Nanobody substitutions against the toxin HigB-2

The target is toxin HigB-2 from Marinococcus: MHREFIYTPTFDKRWERLKLSDTDLRELEQLLLEDPERGDTETGTGGIKKMRFAPSRSNQGKSGSYRVVYLNIPVTDRTICILIFTKSEQASLSKEEKNELKKLSIQLKQLYGQQ

The starting nanobody, numbered sequentially along its chain, is: EVQLVESGGGLVQAGESLRLSCAASGSISSAFEAGWYRQPPGKQREGVAAIYSDGTTLYAESVKGRFAISKANAKNTVYLQMNSLRPEDTAVYYCKVNNKRDGYWGQGTQVTVSS

Every structure and outcome here reflects a computed prediction of the interface, and none comes from an experiment.

Trial 1 makes L58F in the nanobody's CDR2, and the result is expected to be a much weaker binder. The leucine rests against target K109 and G113, both in a helix. With phenylalanine there is no reliable placement of the nanobody, so its contacts cannot be read.

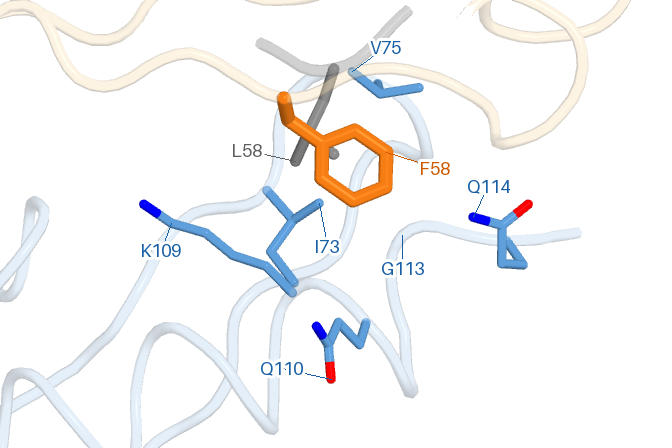
L58F near target K109 and G113, with the old side chain in gray, the new one in orange and target residues in blue. The close-ups each come from a single predicted structure, whose polar contacts are dashed; the text follows the consensus of the predictions, so the two can differ.

Trial 2, S53E in CDR2, is expected to give a stronger binder. Serine only grazes target G46 and G47, whereas glutamate lies along T43, G44 and G46 and hydrogen bonds to the backbone of G44, T45 and G46. Glycine-rich loops often expose backbone NH groups that can cradle a carboxylate, which may explain the gain. Binder E33 loses its hydrogen bond to target G47, but binder Y52 now reaches target G46. S53E joins the parent sequence.

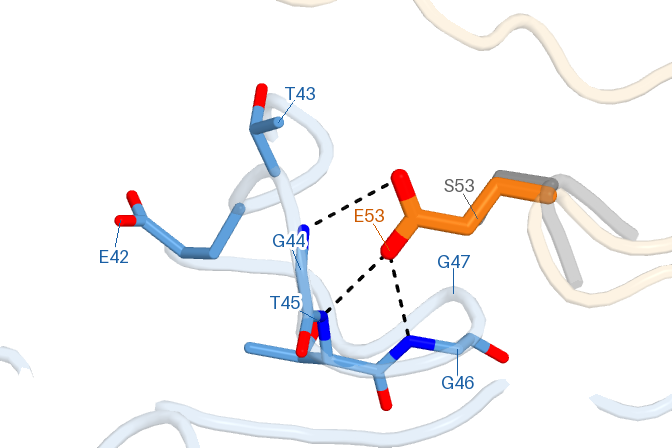
S53E beside the target loop from E42 to G47.

Trial 3 puts E33S into CDR1, and a weaker binder is expected. The glutamate hydrogen bonds to target T41 and forms a salt bridge with target K49, although it also sits near the like charge of target E37. Serine keeps no lasting contact, so any relief from repulsion apparently fails to cover the loss.

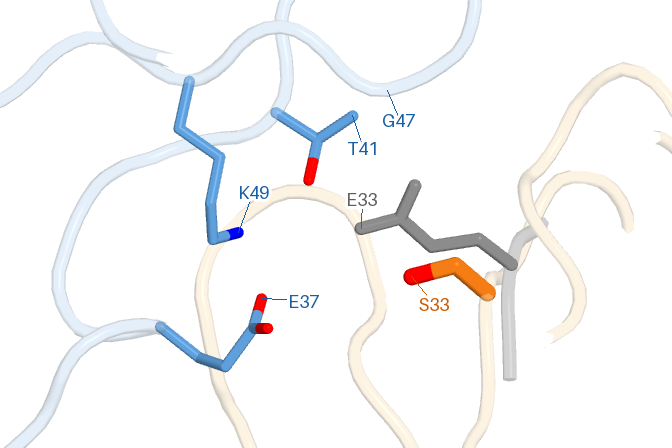
E33S with target E37, T41, G47 and K49.

With E33V in trial 4, the nanobody is expected to be a much weaker binder. Valine merely brushes target T41 and G47 and cannot replace glutamate's polar bonds. New contacts elsewhere, including a salt bridge from binder K96 to target D35, do not compensate.

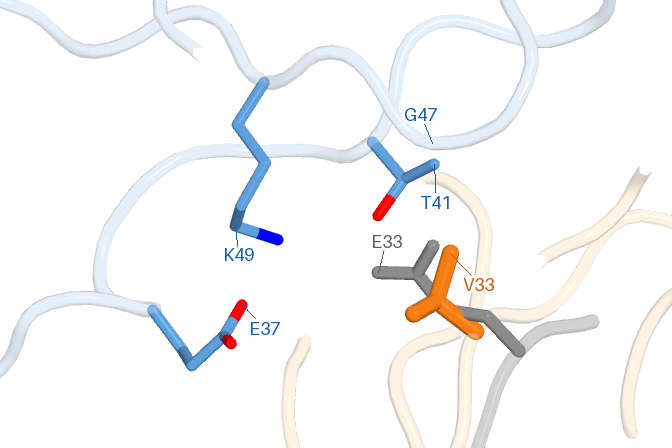
E33V near target T41, G47 and K49.

Trial 5, L58A, is expected to make a much weaker binder. Alanine lacks most of the nonpolar surface that leucine sets against target K109 and G113, and no dependable binding arrangement emerges.

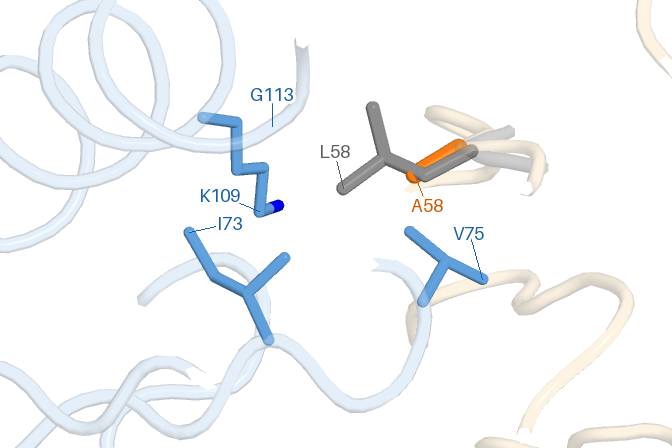
L58A with target V75, K109 and G113.

In trial 6, E53F is expected to produce a much weaker binder. The ring touches target T41 but gives up the hydrogen bonds to G44, T45 and G46, while binder E33 loses its own hydrogen bond to target T41. A hydrophobic ring seems a poor partner for this stretch of polar backbone.

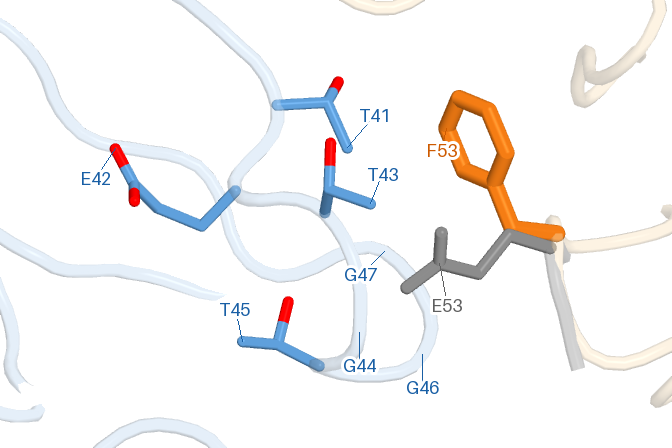
E53F beside target residues T41 to G47.

Trial 7 repeats L58F, now alongside E53, and again a much weaker binder is expected. Leucine's contacts with target K109 and G113 give way to an uncertain complex, so the glutamate does not rescue this substitution.

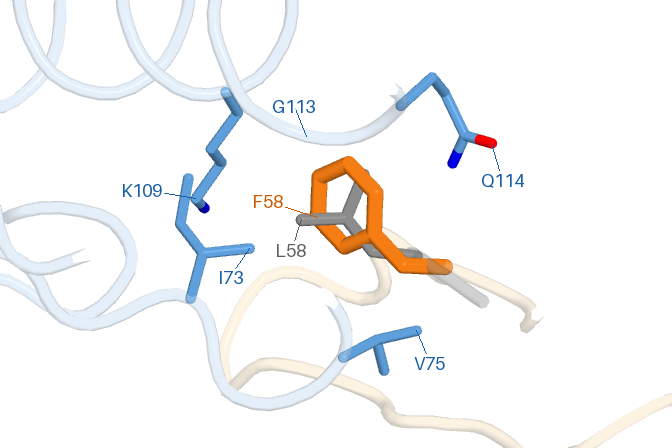
L58F with target I73, V75, K109 and G113.

The L58Y variant of trial 8 is expected to be a much weaker binder. Tyrosine brings a ring and a hydroxyl to the position facing target K109 and G113, and, as with phenylalanine, the nanobody cannot be placed with confidence.

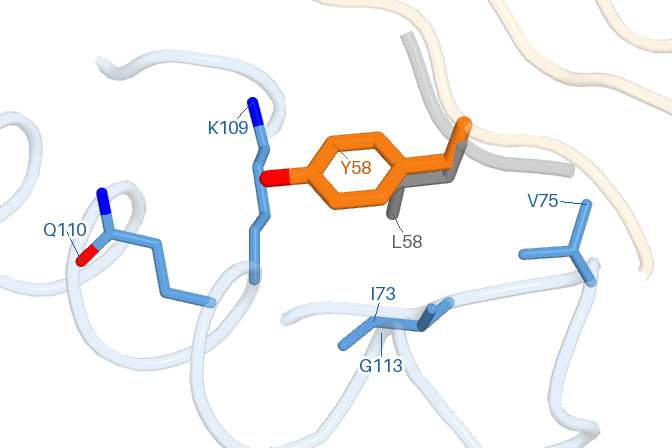
L58Y near target K109, Q110 and G113.

Trial 9 makes Y52S in CDR2, which is expected to yield a much weaker binder. Tyrosine spans target G46 and K109 and hydrogen bonds to the backbone of target N72. Serine is probably too short to link these separate segments, though its complex is too uncertain to confirm that.

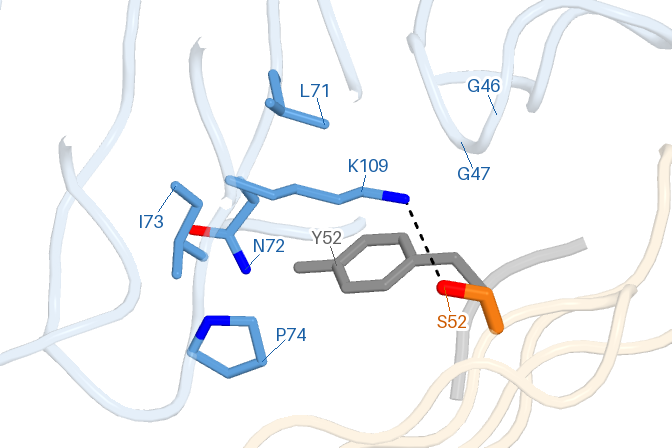
Y52S among target G46, N72 and K109.

For E33A in trial 10, the expectation is a much weaker binder. Alanine holds neither target T41 nor K49, and binder Y52 and E53 also lose part of their hold on the target's glycine-rich loop. This suggests that E33 helps seat the neighbouring CDR2.

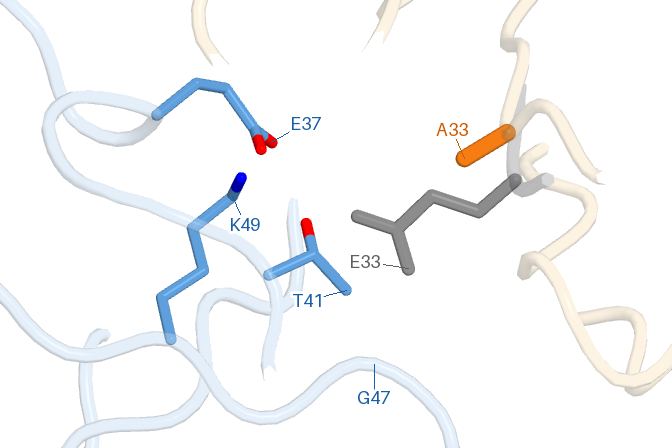
E33A with target E37, T41 and K49.

Trial 11, L58S, is expected to leave a much weaker binder. A small polar side chain replaces the leucine against target K109 and G113, and no trustworthy pose results. Since smaller and larger residues both fare badly, leucine's shape probably matters along with its hydrophobicity.

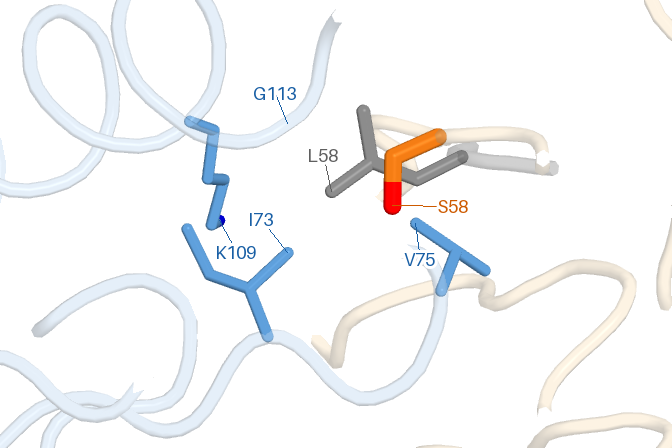
L58S near target V75, K109 and G113.

Trial 12 introduces A50Y in CDR2, and this design is expected to be a stronger binder. Both residues contact target P74, but an aromatic ring can cover more of a proline than a methyl group can, a plausible source of the gain. It comes even though binder E33 loses its bonds to target T41 and K49, and binder Y52 leaves target G46. The parent sequence now carries A50Y and S53E.

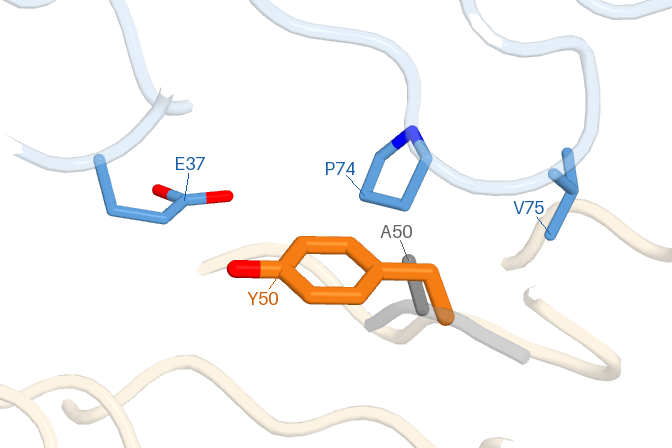
A50Y with target E37, P74 and V75.

In trial 13, E53R is expected to give a much weaker binder. In this parent, glutamate hydrogen bonds to the target backbone from G44 through G47, while arginine finds no stable contact. Binder D54 also loses its salt bridge to target K109. A positive hydrogen bond donor is presumably mismatched with a loop offering donors of its own.

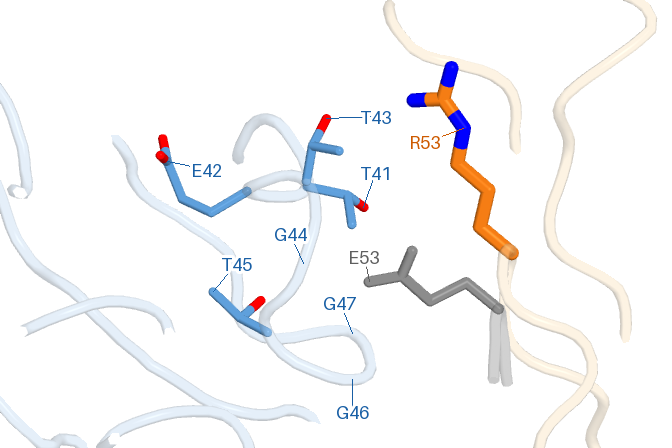
E53R beside target G44, T45, G46 and G47.

Trial 14, E53D, is expected to bind about as well as the parent. The shorter aspartate keeps none of glutamate's backbone hydrogen bonds, but salt bridges appear from binder E33 to target K49 and from binder K96 to target D35. These may offset the loss, or negative charge at position 53 may matter more than the exact bonds. The parent sequence keeps E53.

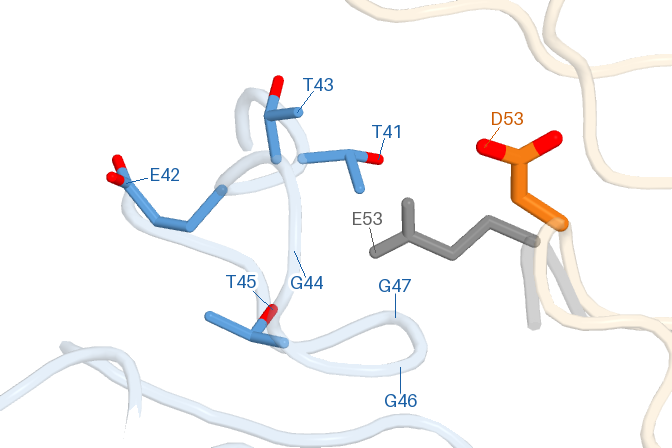
E53D along the target loop from T41 to G47.

A34V, the CDR1 substitution of trial 15, is expected to make a stronger binder. Neither alanine nor valine has a lasting target contact, so direct interactions do not explain it. This position usually points into the nanobody core, where valine may adjust how the loops sit. Binder Y52, E53 and K96 gain contacts with target G46, T43 and E37, respectively, while binder L58 leaves target G113. A34V is carried forward with A50Y and S53E.

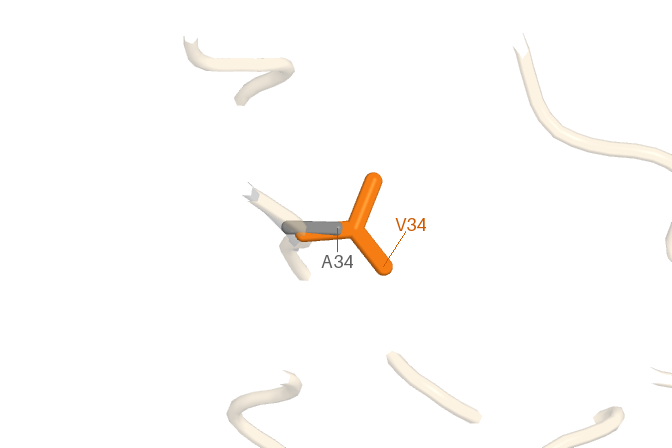
A34V, with no target residue close enough to be drawn.

Trial 16 makes L58F in this new parent, and a weaker binder is expected. Leucine here lies against target V75 and K109, whereas phenylalanine keeps K109 and trades V75 for G113. Losing the nonpolar valine contact may be the cost, and a new salt bridge from binder R101 to target D40 does not repay it. The penalty is milder than in the earlier backgrounds.

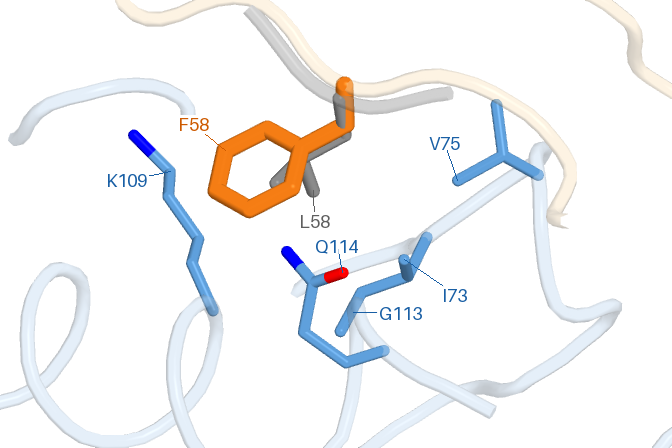
L58F among target V75, K109, G113 and Q114.

With E33I in trial 17, a much weaker binder is expected. Glutamate now only skims target T41, G46, G47 and K49, while isoleucine settles against T41, so the local contacts do not explain the drop. Binder K96 does lose its close contact with target E37. Perhaps glutamate's charge still helps near target K49 without a steady salt bridge.

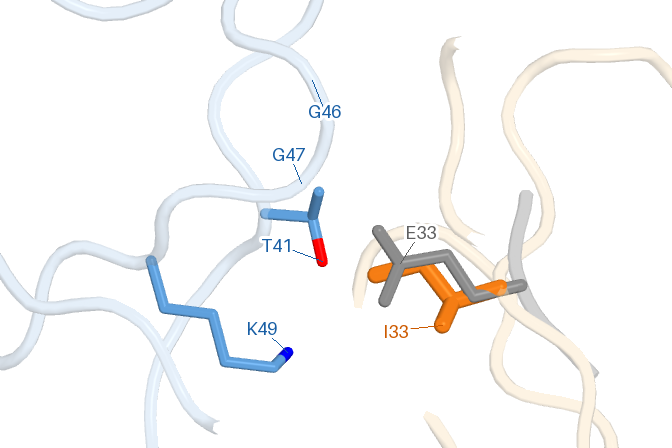
E33I with target T41, G46, G47 and K49.

Trial 18 makes K96N in CDR3, and the variant is expected to be a comparable binder. Lysine forms a salt bridge with target E37, whereas asparagine only grazes target V75. The nanobody also adopts a different pose, so the tie says little about the value of that salt bridge. The parent sequence keeps K96.

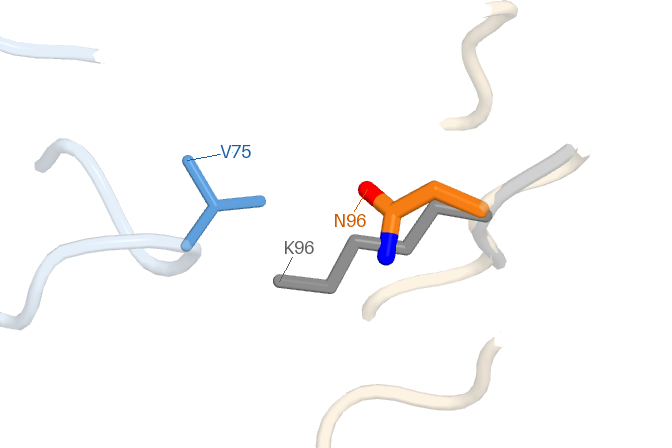
K96N near target V75, with the old binder laid onto the new pose.

The best design overall combines A34V, A50Y and S53E. Its interface is predicted with confidence, and it is expected to be a much stronger binder than the starting nanobody.

Its sequence is: EVQLVESGGGLVQAGESLRLSCAASGSISSAFEVGWYRQPPGKQREGVAYIYEDGTTLYAESVKGRFAISKANAKNTVYLQMNSLRPEDTAVYYCKVNNKRDGYWGQGTQVTVSS

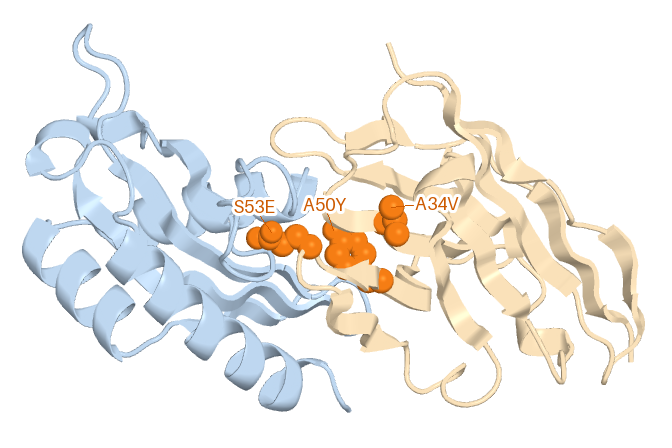
The whole final complex, with the target in pale blue, the binder in pale orange and the side chains of A34V, A50Y and S53E as orange spheres.

The predictions favor a binder whose CDR2 carries much of the interface. That means an acidic residue at 53 beside the target's glycine-rich loop, with glutamate reaching the backbone and aspartate faring about as well. It also means tyrosine at 50 against target P74, tyrosine at 52 linking target G46, N72 and K109, and leucine at 58 against target V75 and K109. In CDR1, glutamate at 33 and valine at 34 are preferred despite little or no direct contact in the final complex.

Binder D54 pairs with target K109, and binder Y37, K96 and N98 engage target E37, though of these only K96 is varied, with no clear change. The predictions disfavor an aromatic or positive residue at 53, shrinking Y52 to serine, small or hydrophobic replacements for E33, and either small or aromatic replacements for L58.